The target is PTS sugar transporter subunit IIA from Massilicoli timonensis.

Target sequence: MIKDLLKKENIKMLDHALEWEDAIRYCVQPLVDCHCVEARYAEEIIANTLKMGPYYVIAKNLALIHGRSDQGVIAKQLAITLSKEAIIFSKEKKAKLLVVLAAEDSESHIGALSKLAEIFMDESRIEKICGFDSIEEIYEEFLKADKGK

Starting nanobody, numbered sequentially along the chain: QVQLQESGGGLVAAGGSLRLSCAASGNLSDLPFAGWYRQAPGKERELVASIDYDGRTKYADSVKGRFTISRDNAKNTVYLAMASLKPEDTAVYYCAAFHDPFGKPAVSDGSSAIYWGQGTQVTVSS

Folding the sequences together gives this model.
């Protein structure tokens, strides 16, 4: 269930874009603060990006920020950062909505991923979320996926 | 890297039937989400039907009772059985899957979590 992985305190908003390295550090920090990932998790994701490109930009305006489970994951958790200005990861890869996912293994998160996919595969729903002005709006929209909405 | 290949599209008279197939190069039993989307000229891509890892299905209201999504994990294939077709069903139909991004090779090879097929045209004549 998404409600078991997402806390309102792990949802942040940015008024202006950051450089992509700093955006990754910013969006991961709530998971470091709650001890769900080690401090190195963001740096591992940055290193992955330099090696393979921004693999986590998976749809228009959406990045699913993640590393391997052995790159510093302690416990499964979600964090969300919505930037009012798009974070530019490369010429063709930009995102306003950064969803951070930390998970230990595929069985521990596959049910939550199936619910999140309803949001991730829906470009109009992502665009709606990108227009939100409050953390509460973001939180409630993600919780709707637990109810099959 | 996962690849999706659609087949089964074509021209059919109103009231007719088609069965779309989507063959995946990866293992479908671990997919959190697989589905069929469609895009008519001048319209946004819309979800037609989806199936999750537990086999739970969802359908757009416009196709309920006429379309059936299913999957065969042994063949790594997702199907869309379409019956009682209407001219309004004319569109390019796309297979899509949300792959588990935490699979051991996925992050290490830079592959995306979302995969789309190339699309197959379905045309329903009036």
């Amino acid at each position: 269930m998404i409600k078991d992985l997402l806390k309102k305190e792990n949802i942040k908003m940015l008024d202006h874009a950051l450089e992509w390295e700093d955006a990754i550090r910013y969006c991961v920090q709530p998971l470091v603060d709650c001890h769900c990932v080690e401090a190195r998790y963001a740096e591992e994701i940055i290193a992955n990006t330099l090696k393979m490109g921004p693999y986590y930009v998976i749809a228009k305006n959406l990045a699913l920020i993640h590393g391997r489970s052995d790159q510093g994951v302690i416990a499964k958790q979600l964090a969300i950062t919505l930037s009012k200005e798009a974070i530019i990861f490369s010429k063709e890869k930009k995102a306003k909505l950064l969803v951070v996912l930390a998970a230990e293994d595929s069985e521990s998160h596959i049910g939550a991923l199936s619910k999140l996919a309803e949001i991730f595969m829906d470009e109009s729903r992502i665009e709606k979320i990108c227009g939100f002005d409050s953390i509460e709006e973001i939180y409630e929209e993600f919780l709707k996926a637990d109810k099959g909405k | 890297q996962v690849q999706l290949q659609e087949s089964g599209g074509g021209l059919v008279a109103a009231g007719g039937s088609l069965r779309l197939s989507c063959a995946a190069s990866g293992n479908l039993s671990d997919l959190p989400f697989a589905g069929w989307y469609r895009q008519a000229p001048g319209k946004e891509r819309e979800l037609v039907a989806s199936i999750d890892y537990d086999g739970r299905t969802k359908y757009a209201d416009s196709v309920k009772g006429r379309f059936t999504i299913s999957r065969d994990n042994a063949k790594n294939t997702v199907y869309l059985a379409m019956a009682s077709l209407k001219p309004e069903d004319t569109a390019v139909y796309y297979c899509a899957a949300f792959h588990d991004p935490f699979g051991k090779p996925a992050v290490s090879d830079g592959s995306s979590a979302i995969y789309w097929g190339q699309g197959t045209q379905v045309t329903v004549s009036s």

All structures and outcomes come from computational prediction, and none has been confirmed by experiment.

Bearing P101R+F102N+I114V in CDR3, the binder is predicted to bind far less strongly, and no reliable pose emerges. In the parent sequence, P101 rests on target H66, F102 on target L101 and A103, and I114 on target I58, F120 and M121. Replacing two nonpolar rings with polar groups while shortening the isoleucine plausibly undermines this packing.

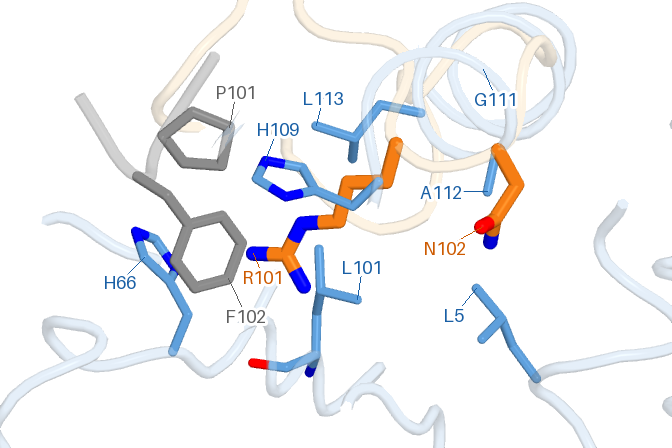
P101R and F102N, laid onto the parent pose near target H66, L101 and H109, with old side chains gray, new ones orange and target residues blue. The close-ups each come from a single predicted structure, whose polar contacts are dashed; the text counts only contacts that most of the models share.

The P32N+S108W+I114K mutant, modelled with the target, appears a much weaker binder and has no dependable placement. The parent's P32, in CDR1, lies against target helix residues I110, L113 and S114, whereas its S108 only grazes target M52 and R68. An amide at 32 and a charge at 114 probably suit their largely hydrophobic surroundings poorly.

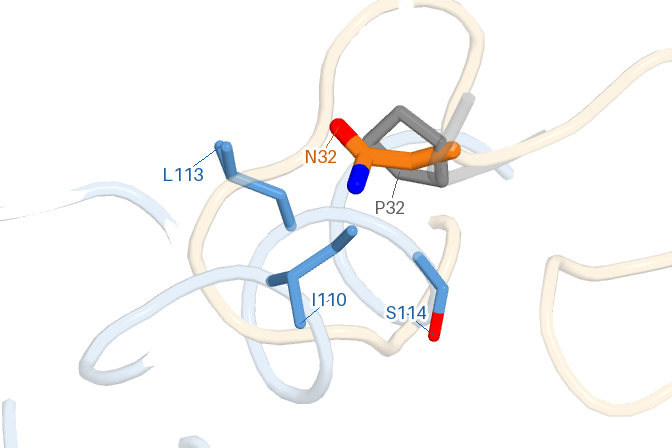
P32N, laid onto the parent pose beside target I110, L113 and S114.

The F98Y+S111T+I114L mutant is expected to engage the target far less strongly than the parent does. Binder F98, in CDR3, sits among target L64, L113, A117 and F120, while S111 merely brushes target Y55. Burying a hydroxyl or shifting the branch point at 114 could be costly, but without a trustworthy pose the cause remains open.

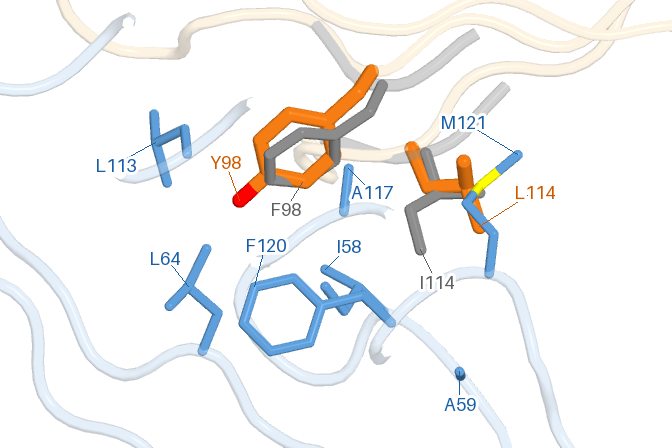
F98Y and I114L with target I58, L64, L113, A117, F120 and M121.

For P32L+D100N+K104R, predicted binding improves greatly. Binder L32 keeps the proline's packing on target I110, L113 and S114 and adds a backbone hydrogen bond to S114, plausibly because leucine has the backbone NH that proline lacks. In CDR3, N100 exchanges the aspartate's hydrogen bond with target H109 for one with the backbone of target S106, and F98 now reaches target M121. Position 104 makes no persistent contact before or after. The credit cannot be divided, and all three mutations enter the parent sequence.

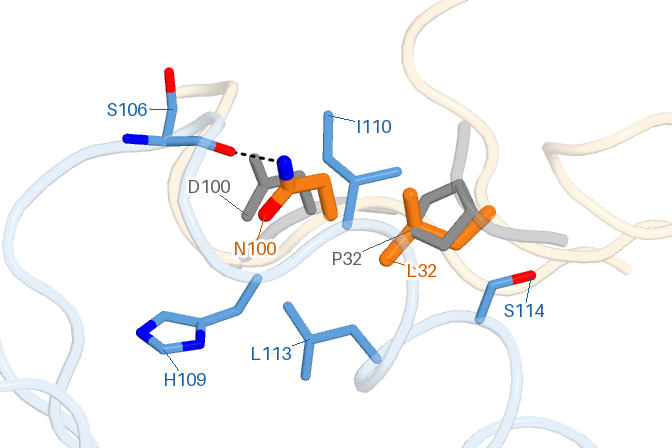
P32L and D100N with target S106, H109, I110, L113 and S114.

With L32F+F98K, the binder is predicted to bind far more weakly and cannot be placed with confidence. Lysine brings a charge to the nonpolar patch around target A117, F120 and M121, where burial should be expensive. The ring at binder position 32 may also crowd target I110 and L113.

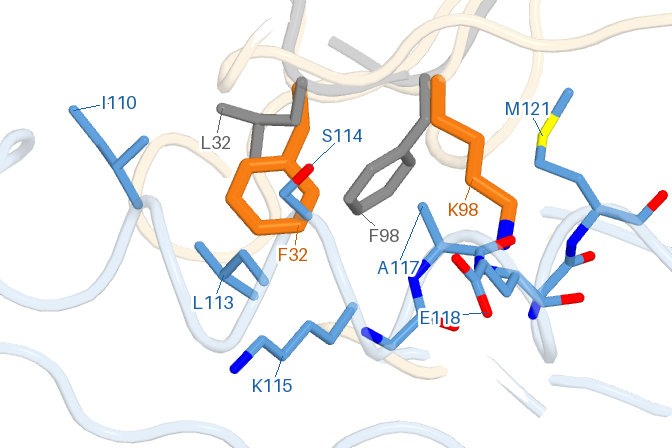
L32F and F98K, laid onto the parent pose near target I110, L113, A117, F120 and M121.

In the modelled complex, the F98M+N100K+S112P mutant seems about equal to the parent, which is kept. Binder M98 holds target A117, F120 and M121 but releases L64 and L113. Binder K100 trades the bond to target S106 for a salt bridge with E107 and packing on I110. Binder P112 stays peripheral, and P101 gains a backbone hydrogen bond to target H66. These polar gains may offset the thinner packing.

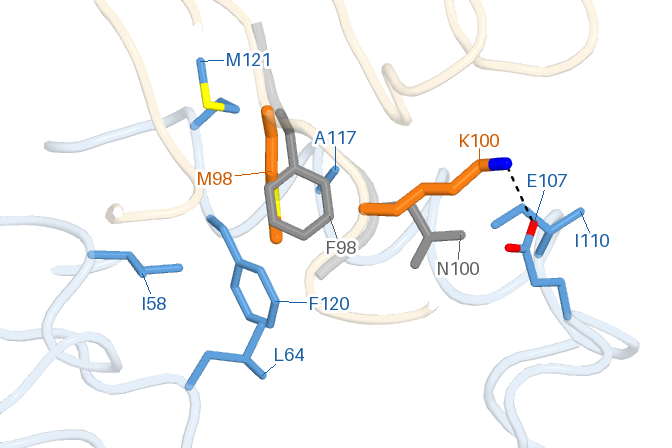
F98M and N100K with target L64, E107, I110, A117, F120 and M121.

The R56I+F98L mutant is computed to engage the target less strongly than the parent does. In CDR2, isoleucine forfeits the salt bridge between binder R56 and target E118. Of the phenylalanine's partners, binder L98 retains only target A117, suggesting that hydrophobicity without sufficient reach is not enough here. Either loss could account for the decline.

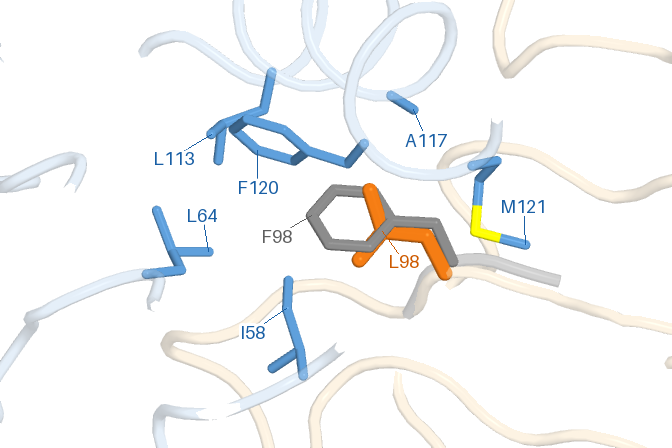
F98L with target L64, L113, A117, F120 and M121.

The predicted consequence of D52G+V107L+I114L is much poorer binding, with no convincing pose. Removing binder D52 from CDR2 should relieve repulsion with target E118, although glycine may loosen the loop. The other mutations alter the packing of binder V107 on target R68 and of binder I114 on target I58, F120 and M121. The recurrence of I114L casts suspicion on it without isolating it.

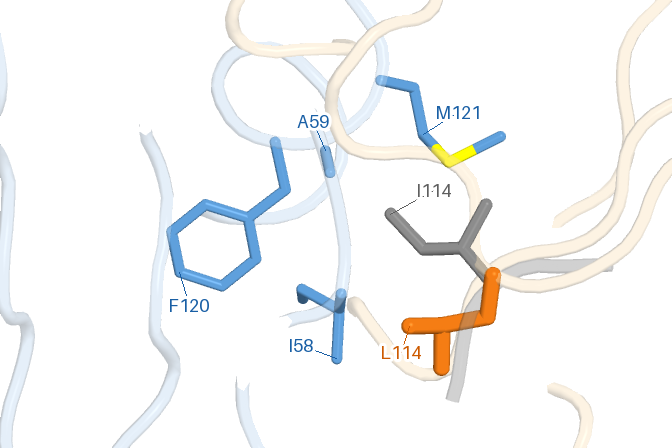
I114L, laid onto the parent pose beside target I58, F120 and M121.

Carrying F98T+S112N, the binder is expected to bind far less strongly, and its position on the target is uncertain. Binder S112 only skims target Y55 and I58, so the likelier cause is threonine, which is too short and polar to span the surface from target L64 to M121.

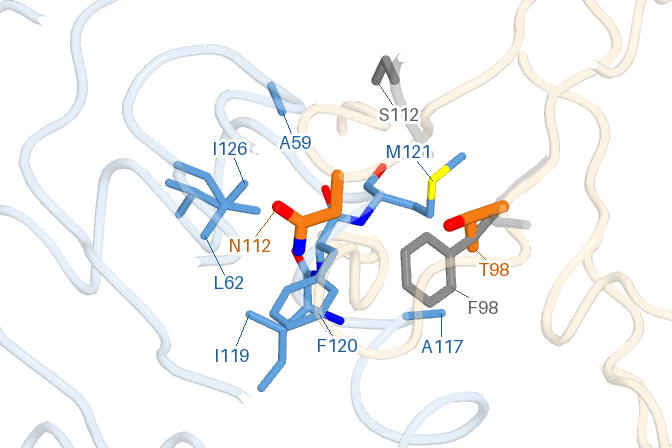
F98T and S112N, laid onto the parent pose near target A59, A117, F120 and M121.

The L32A+S108A mutant appears weaker than the parent when modelled. Binder A32 keeps the backbone hydrogen bond to target S114 and still meets I110 and L113, but no longer packs on S114. Binder position 108 remains in glancing contact with target M52. This suggests that the leucine side chain contributes something beyond its backbone bond.

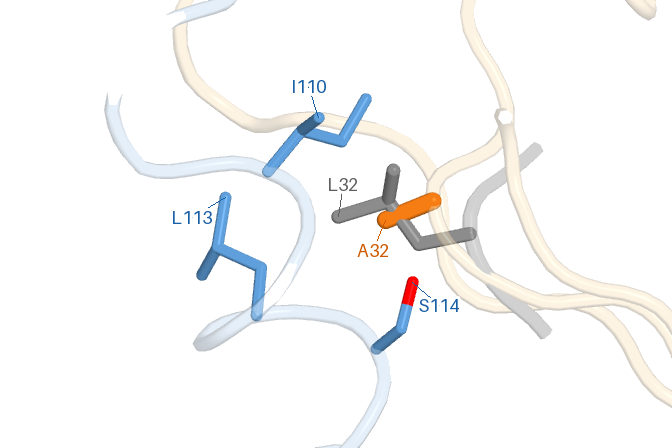
L32A with target I110, L113 and S114.

The L32M+N100Q+I114F mutant is predicted to engage the target far less strongly than the parent does. The pose shifts, binder M32 has no lasting contact, and Q100 gives up the bond to target S106 for faint contacts around H66. Binder F114 adds target A117 to its partners, but binder F98 loses target F120 and M121, and framework Y37 loses its hydrogen bond to the target M121 backbone. The larger ring may displace its neighbours, and new packing by binder P101 and F102 does not appear to compensate.

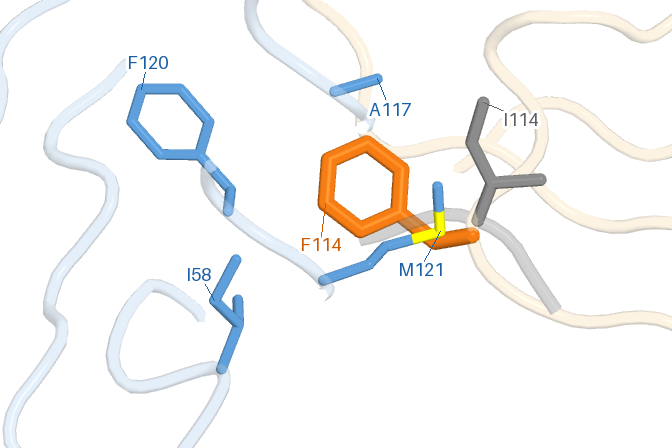
I114F with target I58, A117, F120 and M121, with the old binder laid onto the new pose.

With N100D+A113N, computed binding worsens. The restored aspartate bonds to target H109 instead of the S106 backbone, and binder Y37 again loses its bond to target M121. Binder N113, in CDR3, only grazes target I58 and H66. The lost backbone bonds may explain the decline, but it cannot be assigned to aspartate alone.

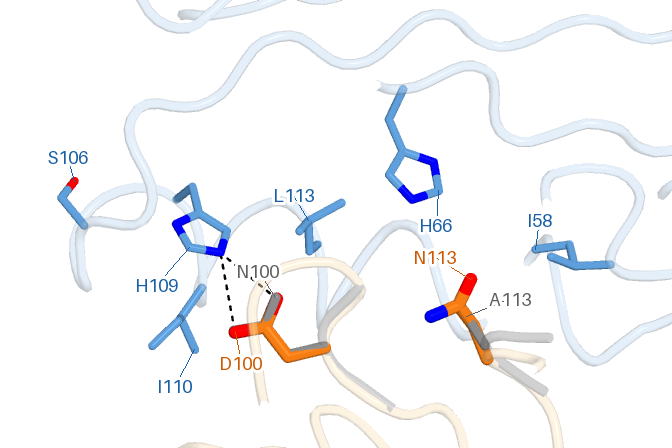
N100D and A113N with target I58, H66, S106 and H109.

Bearing Y53E+P101A+V107A, the binder is predicted to bind much more weakly. In CDR2, E53 still packs on target I110 and hydrogen-bonds to S114. The two alanines, however, lose the contacts that binder P101 and V107 make with target H66 and R68, respectively. Although binder F102 gains target L113, trimming CDR3 probably costs both packing and the rigidity that proline supplies.

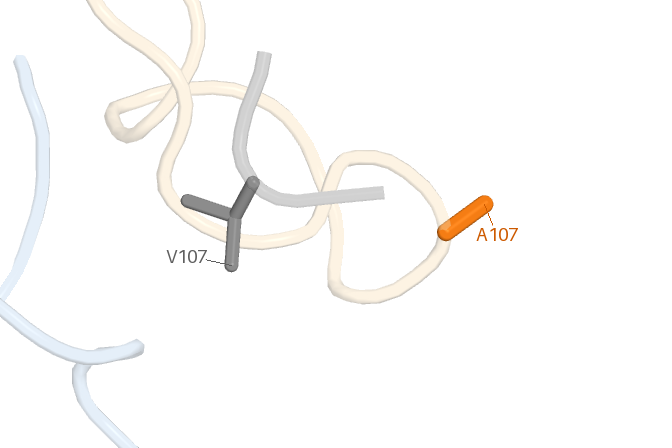
V107A, with the old binder laid onto the new pose and no target residue close enough to draw.

The F102I+G110L mutant, modelled with the target, appears to be a stronger binder. Binder I102 keeps target H66, A103 and S106 and exchanges L101 for H109, while binder N100 adds a hydrogen bond to that same histidine. Also in CDR3, L110 packs on target M52, which glycine scarcely reaches. A closer loop fit and added nonpolar contact plausibly outweigh the loss of binder F33 packing on target E118. Both mutations join the parent sequence.

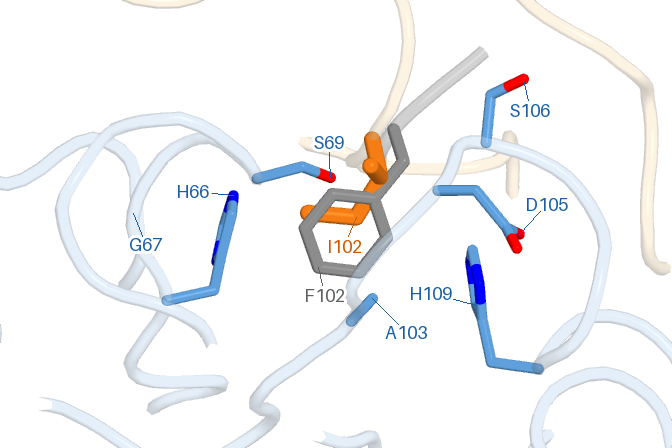
F102I with target H66, A103, S106 and H109.

The D52N+N100D+V107F mutant is expected to engage the target about as strongly as the parent does, and is not carried forward. Neutral binder N52 hydrogen-bonds to target E118, against which binder F33 packs again. Binder D100 loses the bond to target S106, but keeps that to H109 and packs on H109 and L113. Binder L32, Y53 and P101 each give up a contact, and position 107 has no stable partner either way. Gains and losses seem to cancel.

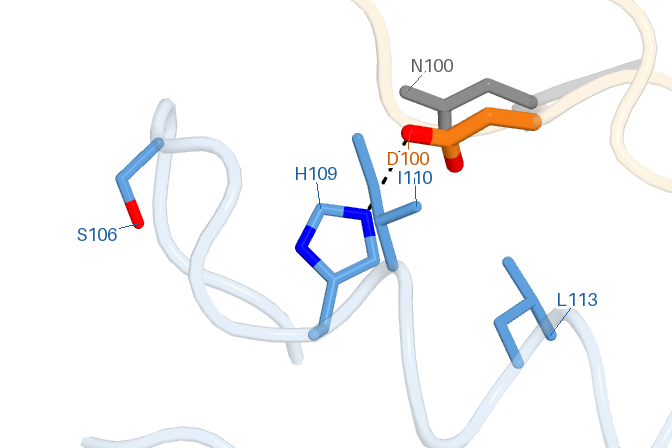
N100D with target S106, H109, I110 and L113.

The best design overall carries P32L+D100N+F102I+K104R+G110L. It has a confidently modelled interface and is predicted to bind far more strongly than the starting nanobody.

Final sequence: QVQLQESGGGLVAAGGSLRLSCAASGNLSDLLFAGWYRQAPGKERELVASIDYDGRTKYADSVKGRFTISRDNAKNTVYLAMASLKPEDTAVYYCAAFHNPIGRPAVSDLSSAIYWGQGTQVTVSS

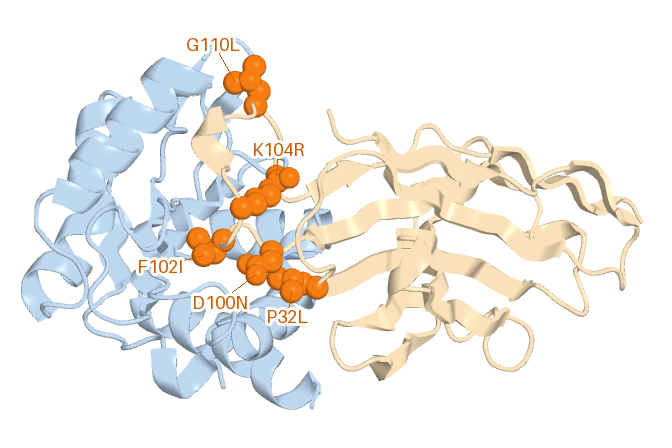
The final complex, with the target pale blue, the binder pale orange and side chains that differ from the start as orange spheres.

The predictions favor a binder that covers the target's hydrophobic helical face and the neighbouring I58 and L64. Binder position 98 calls for a large nonpolar side chain, preferably phenylalanine, with methionine tolerated in one combination. Isoleucine is favored at binder position 114, beside target I58, F120 and M121, since every mutant altering it fares far worse, although always alongside other mutations. Leucine at binder position 32 offers both packing and a backbone bond to target S114. In CDR3, P101 and I102 fit against target H66, and L110 reaches target M52.

Polar contacts surround this core. Asparagine at binder position 100 links target S106 and H109, though lysine and aspartate are tolerated in some combinations. Binder Y37 bonds to the target M121 backbone and Y53 to target S114, while in the final model K58 supplies a positive partner for target E118. The predictions disfavor short or polar residues at binder position 98, replacing the leucine at 32 or the proline at 101, and even conservative changes at 114, with the caution that each of these lessons rests on mutations made together.